# A minibinder against a GyrI-like protein

The starting design is a 70-residue minibinder of three helices. It lays its third helix along the target, a GyrI-like small molecule binding domain-containing protein from Lactobacillaceae, with support from its second helix and an acidic loop.

Target sequence: MKYEWRKQEKTTYATKKQPQLLTIPAQTFMSIHGTGNPNGPEFQTHLQTLYPAAYGLKHAYKQYAQTQACEFDDYVVFPLEGVWSLTIKGQQLDHLDKDEFSYDIMIRVPDFVPNELIAPALAAVKAKKQLPTEQINVQQFDAMQVAQILHLGAYDDEPASFAKIDELVANQGMHRTSKIHREIYLSDARRVAPDKLKTILRYRVASN

Starting binder: MTPKERFKRLVRRMGDPEGFDDALEFVDIFFGDSDDDSDDDDFDDFDEDDEESFLIFLSAFERIQRWRRR

Predicted starting complex, target first:
Amino acid sequence: MKYEWRKQEKTTYATKKQPQLLTIPAQTFMSIHGTGNPNGPEFQTHLQTLYPAAYGLKHAYKQYAQTQACEFDDYVVFPLEGVWSLTIKGQQLDHLDKDEFSYDIMIRVPDFVPNELIAPALAAVKAKKQLPTEQINVQQFDAMQVAQILHLGAYDDEPASFAKIDELVANQGMHRTSKIHREIYLSDARRVAPDKLKTILRYRVASN
Amino acid sequence: MTPKERFKRLVRRMGDPEGFDDALEFVDIFFGDSDDDSDDDDFDDFDEDDEESFLIFLSAFERIQRWRRR
Repeated sequence: MKYEWRKQEKTTYATKKQPQLLTIPAQTFMSIHGTGNPNGPEFQTHLQTLYPAAYGLKHAYKQYAQTQACEFDDYVVFPLEGVWSLTIKGQQLDHLDKDEFSYDIMIRVPDFVPNELIAPALAAVKAKKQLPTEQINVQQFDAMQVAQILHLGAYDDEPASFAKIDELVANQGMHRTSKIHREIYLSDARRVAPDKLKTILRYRVASN
Repeated sequence: MTPKERFKRLVRRMGDPEGFDDALEFVDIFFGDSDDDSDDDDFDDFDEDDEESFLIFLSAFERIQRWRRR
């Protein structure tokens, strides 16, 4: 059976336009940390490394599952996520400086994939494609309470979507616990218009 | 047609000429550099779900770079 995150985890990857409160279970990610403007060659290398690594792990898992009694013998590669913040310098400015972004870009590893498959899969991708997979960290996140919304459109329109999340959070007697936010990129390239781009915007919350 | 050739055609039709080269480079890196190398069978089982997953990632890649160029 093939694990399809869109079908198996409809709440986590919900495409509803209304903001939601939910608990995200613990998750594991392959992640790369970086700083600076994402138009630079370093960010391009990070993206060009991360996806082949994620696909390489999926391929390694398929081989593993051929010899094991697994409920899932394959899975769909999870969407790209970004955790976005500013460097300390960027936080002290009175304006946004795109050169001062601090970020983690990540692709999720499903819970049923044995952790011991990851390092060999990354080594195989590095050897075959000459990609710097040593930049990839395995990052575990504990279960967390979050507020999220499906954002449609461009980055410049995100403040309106965050305002909708903020309203729900306040009305439920909760508060946002950090200025860091997560983006989950759900767009299909066959629909390339900027006003059709789908992104989940999410931040952590706690009860007042 | 190979997945590599399909995605190169798709990138060219997505219509951002200034972003083409970065996206084409990524397609070449992911699917491999050799045009006549038939030994790379990592993609023999590349299906519709793999195509959708790759397209979603490629869209995110281009979106982030387009926004930052402004």

The binder's Phe57, Ile64 and Trp67 meet largely hydrophobic surfaces, while its loop aspartates pair with target lysines. All structures and changes in binding described here are computed, not measured. Each design modifies the current lead, initially the starting binder, and is compared with it.

## 1. Positions 14 and 54

Here changing methionine 14 to histidine and phenylalanine 54 to leucine raises predicted binding. In the first helix, His14 rests against target Arg190, whereas methionine met Ala189. In the third, Leu54 preserves the packing and backbone hydrogen bond with target Tyr51, suggesting that a ring is unnecessary there. Neither change can be credited alone, and both enter the current lead.

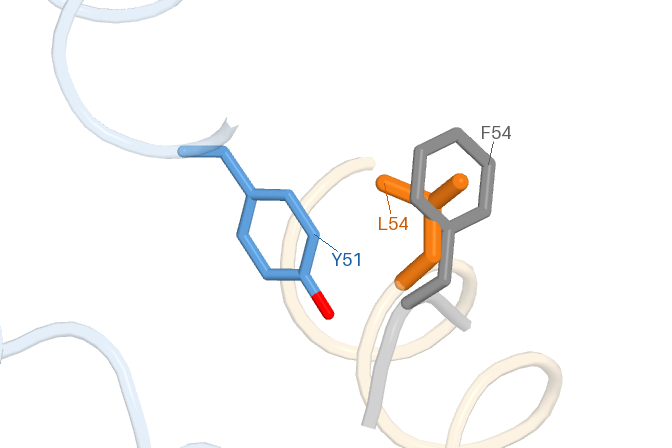
Phenylalanine 54 to leucine beside target Tyr51, with the old side chain gray, the new orange and target residues blue. Only one of the repeated predictions is pictured each time, with dashes for its possible hydrogen bonds; only those that persist from model to model count as bonds in the text.

## 2. Positions 11 and 58

The sequence changing valine 11 to serine and leucine 58 to glutamate is predicted to bind far more loosely. Both original residues only graze target Arg190, and the variant cannot be placed reliably. Polar replacements may disturb the binder's own helix packing. The current lead stands.

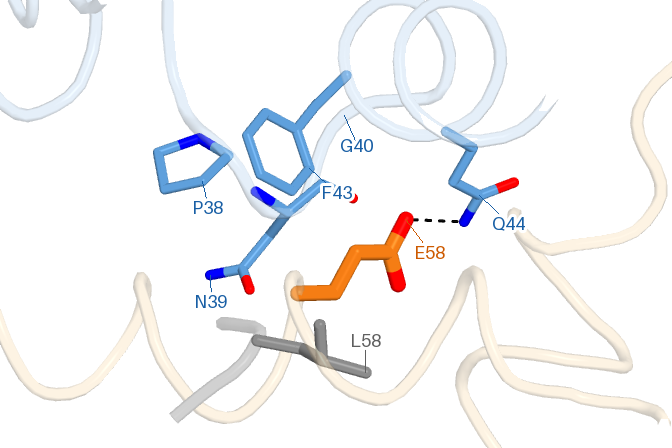
Leucine 58 to glutamate near target Pro38, Phe43 and Gln44, with the old binder overlaid on the new pose.

## 3. Positions 42 and 55

With aspartate 42 changed to glutamate and leucine 55 to tyrosine, the modelled complex is likely tighter. The longer loop residue Glu42 trades a salt bridge with target Lys128 for one with Lys129, touches His59 and hydrogen-bonds through its backbone to target Tyr55. The binder's new tyrosine lies against target Asp188 and Arg190, which leucine scarcely reached; a broad ring with a polar tip plausibly suits this charged patch. Both changes join the current lead.

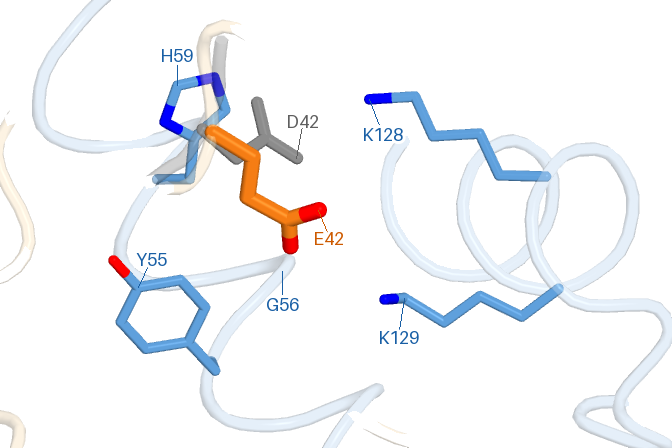
Aspartate 42 to glutamate among target Tyr55, His59, Lys128 and Lys129.

## 4. Positions 22 and 54

Once aspartate 22 changes to glutamate and leucine 54 to phenylalanine, the binder is expected to bind more loosely. In the second helix, Glu22 touches target Gln44 but loses aspartate's hydrogen bond to it. Phe54 contacts target Tyr51 as leucine does. Either the lost bond or the added bulk could be responsible, and neither change is kept.

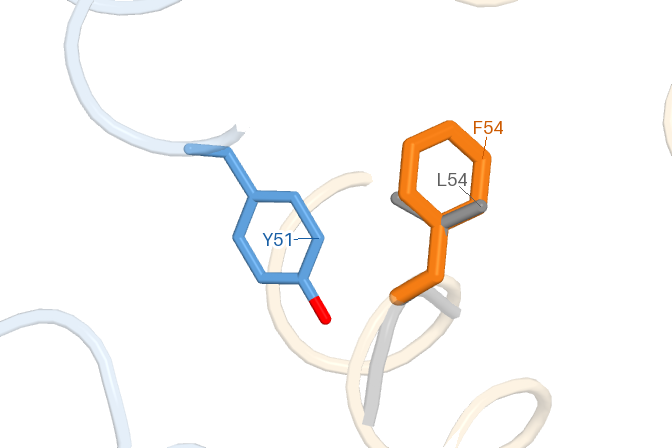
Leucine 54 to phenylalanine beside target Tyr51.

## 5. Positions 50 and 55

For predicted binding, changing aspartate 50 to tyrosine and tyrosine 55 to histidine is severely detrimental. In the current lead, Asp50, early in the third helix, lies against target Tyr55 and forms a salt bridge with Lys58. Tyrosine cannot supply that charge, and histidine offers less surface to target Asp188 and Arg190. No dependable pose emerges to confirm either explanation, and the pair is dropped.

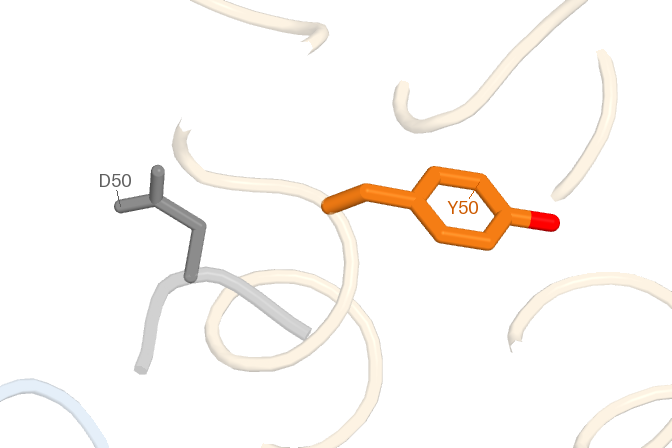
Aspartate 50 to tyrosine, with the old binder superimposed on the new pose.

## 6. Positions 60 and 61

Here changing alanine 60 to isoleucine and phenylalanine 61 to arginine sharply lowers predicted binding. Midway along the third helix, Ala60 fits against target Tyr185, and Phe61 against target Gln44 and Leu47. The new arrangement is uncertain, but isoleucine may crowd a small space while arginine brings charge to a hydrophobic contact. The current lead remains.

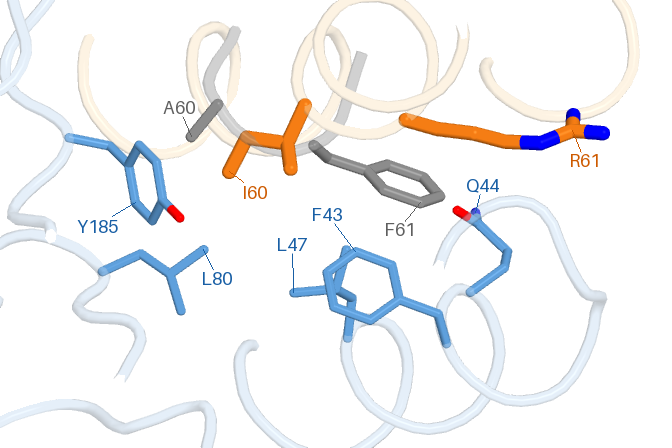
Alanine 60 to isoleucine and phenylalanine 61 to arginine, with target Gln44, Leu47, Leu80 and Tyr185.

## 7. Positions 10 and 50

The sequence changing leucine 10 to glutamate and aspartate 50 to tryptophan is computed to bind much more weakly, with no trustworthy placement. It replaces a leucine that touches target Arg190 and again removes the acid facing target Lys58. Glutamate might in principle pair with that arginine, but no net benefit appears. Both changes are discarded.

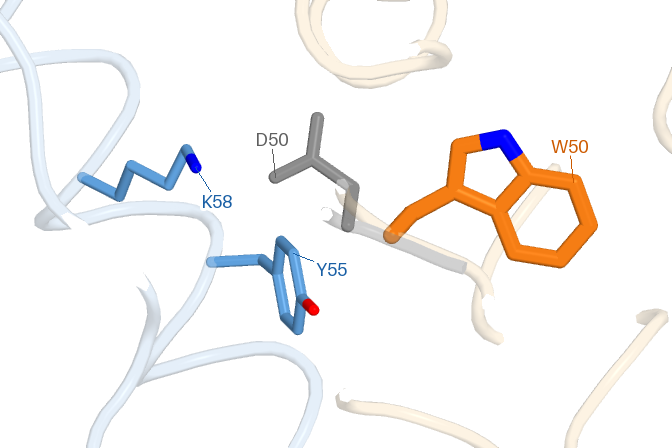
Aspartate 50 to tryptophan with target Tyr55 and Lys58.

## 8. Positions 54 and 63

With leucine 54 changed to phenylalanine and arginine 63 to tyrosine, the modelled complex is likely looser. In the third helix, Tyr63 gives up arginine's hydrogen bonds to target Thr199 and the Gly153 backbone, bonding instead to Glu158 and the Tyr155 backbone and packing more broadly. Phe54 keeps the contacts with target Tyr51, but it also features in design 4, so tyrosine need not be the cause. The current lead holds.

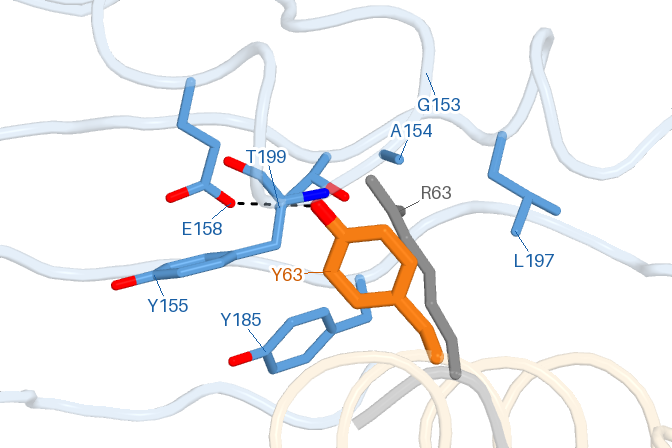
Arginine 63 to tyrosine among target Gly153, Tyr155, Glu158 and Thr199.

## 9. Positions 43 and 54

Once phenylalanine 43 changes to tyrosine and leucine 54 to tryptophan, predicted binding falls steeply. In the current lead, the binder's loop residue Phe43 leans on target Tyr55, and Leu54 on target Tyr51. An added hydroxyl or a bulky indole may fit poorly against this target helix, although the variant's position is unresolved. Neither change is retained.

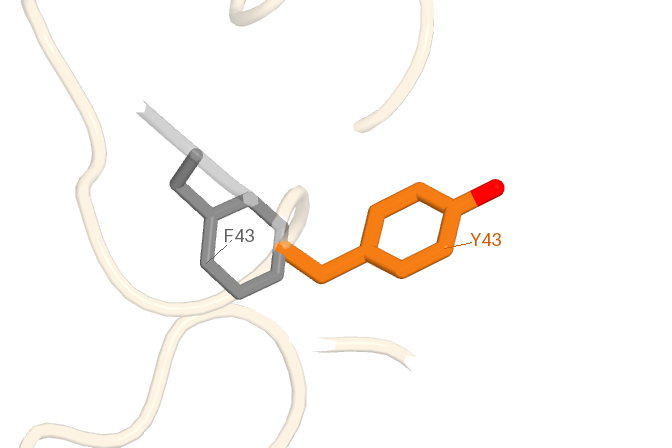
Phenylalanine 43 to tyrosine, with the old binder overlaid on the new pose.

## 10. Positions 63 and 68

As far as predicted binding goes, changing arginine 63 to lysine and arginine 68 to phenylalanine is roughly neutral. Lysine, also long and positive, preserves the hydrogen bonds to target Gly153 and Thr199. Near the helix end, Phe68 retains arginine's contacts with target Pro38, Asn39, Trp84 and Phe101, adding Asn37 and Lys98 without evident gain. The current lead is unchanged.

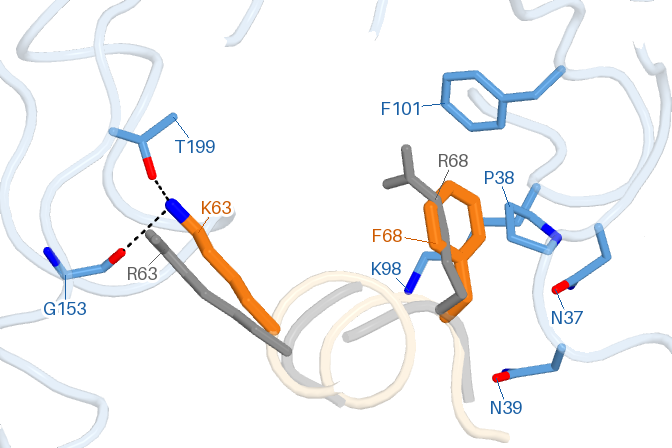
Arginine 63 to lysine and arginine 68 to phenylalanine, with target Pro38, Phe101, Gly153 and Thr199.

## 11. Positions 50 and 63

Here changing aspartate 50 to serine and arginine 63 to valine greatly lowers predicted binding and leaves the pose in doubt. Serine lacks the charge to pair with target Lys58, and valine's side chain cannot hydrogen-bond to target Gly153 or Thr199. Either loss could matter, and the design is set aside.

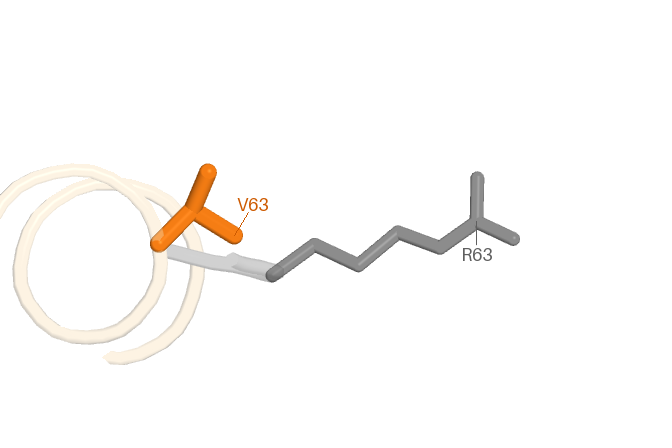
Arginine 63 to valine, with the old binder superimposed on the new pose.

## 12. Positions 26 and 42

The sequence changing phenylalanine 26 to isoleucine and glutamate 42 to phenylalanine is expected to bind more loosely. From the second helix, Phe26 covers target Gln48, Tyr51 and Pro52, whereas isoleucine only brushes Gln48. Phe42 packs more widely than glutamate but forfeits the salt bridge to target Lys129. The added packing apparently cannot offset the losses, and the current lead stays.

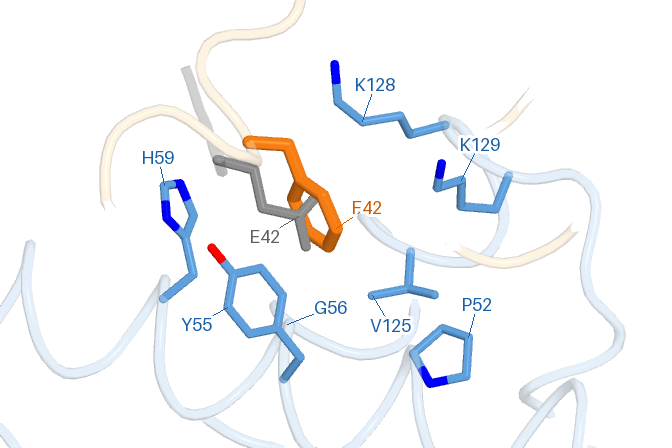
Glutamate 42 to phenylalanine among target Tyr55, His59, Lys128 and Lys129.

## 13. Positions 63 and 69

With arginine 63 changed to lysine and arginine 69 to lysine, the modelled complex is likely about as tight as before. Lys63 again bonds to target Gly153 and Thr199, gaining a salt bridge with Glu158 and packing against Leu197 instead of Tyr155. Lys69 settles against target Asn39, which arginine hardly reaches. These charge-preserving changes seem tolerated but are not carried forward.

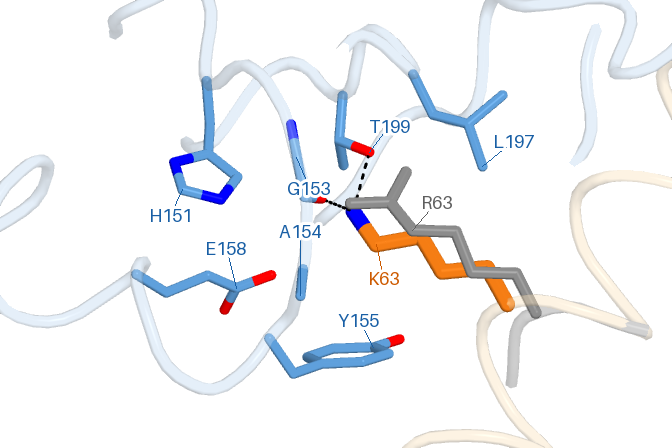
Arginine 63 to lysine among target Gly153, Glu158, Leu197 and Thr199.

## 14. Positions 14 and 65

Once histidine 14 changes to tyrosine and glutamine 65 to tyrosine, the binder is predicted to bind far more loosely. In the current lead, His14 touches target Arg190, and Gln65 hydrogen-bonds to the backbone of target Pro38. Larger aromatic side chains may not fit, but without a credible pose the cause stays open. Both changes are dropped.

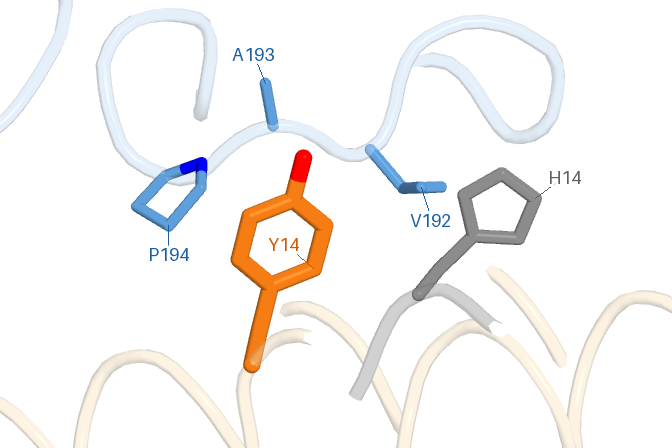
Histidine 14 to tyrosine near target Val192, Ala193 and Pro194, with the old binder overlaid on the new pose.

## 15. Positions 45 and 50

For predicted binding, changing aspartate 45 to glutamate and aspartate 50 to glycine is strongly detrimental, and no reliable complex results. Glu45 retains the charge with which the loop engages target Lys62. Glycine seems the likelier cause, since it removes the partner of target Lys58 and tends to destabilize helices. Neither change is kept.

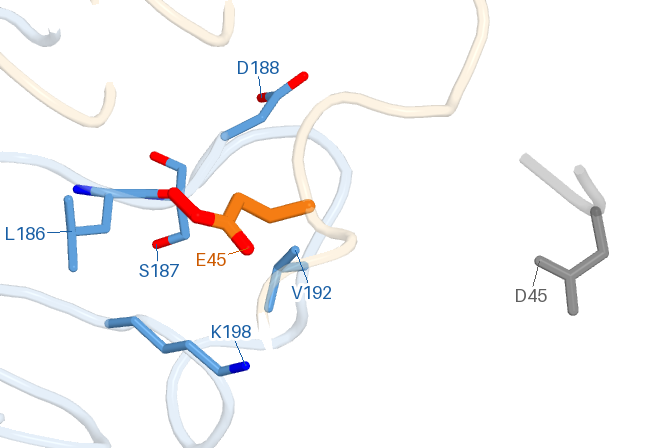
Aspartate 45 to glutamate near target Leu186, Asp188 and Lys198, with the old binder overlaid on the new pose.

## What the target asks of a binder

The best overall is design 3, which carries His14, Glu42, Leu54 and Tyr55 and is predicted to bind far better than the start.

Final binder: MTPKERFKRLVRRHGDPEGFDDALEFVDIFFGDSDDDSDDDEFDDFDEDDEESLYIFLSAFERIQRWRRR

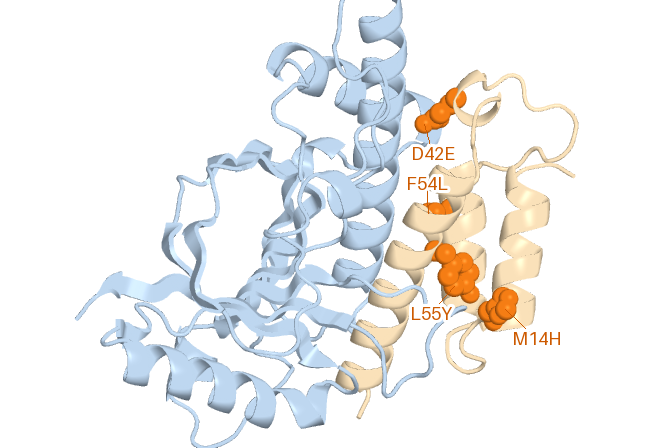
The final complex, with the target pale blue, the binder pale orange and side chains that differ from the start as orange spheres.

The predictions favor a hydrophobic face on the binder's third helix, with a small Ala60 beside an aromatic Phe61, supported by the ring of Phe26. Its Ile56, Phe57, Ile64 and Trp67 also carry the modelled interface, though they go untested. At the edges, the favored combination places histidine 14 and tyrosine 55 against target Arg190, and glutamate 42 beside target Lys129.

The models also prefer aspartate at binder position 50, facing target Lys58, leucine at 54, and a long, positive hydrogen-bond donor at 63, where arginine and lysine both serve. They argue against replacing Asp50, enlarging Leu54 to an aromatic, or putting polar residues at 10, 11, 58 and 61. Because every change comes paired with another, these preferences are inferences, firmest where they recur, at positions 50, 54 and 63.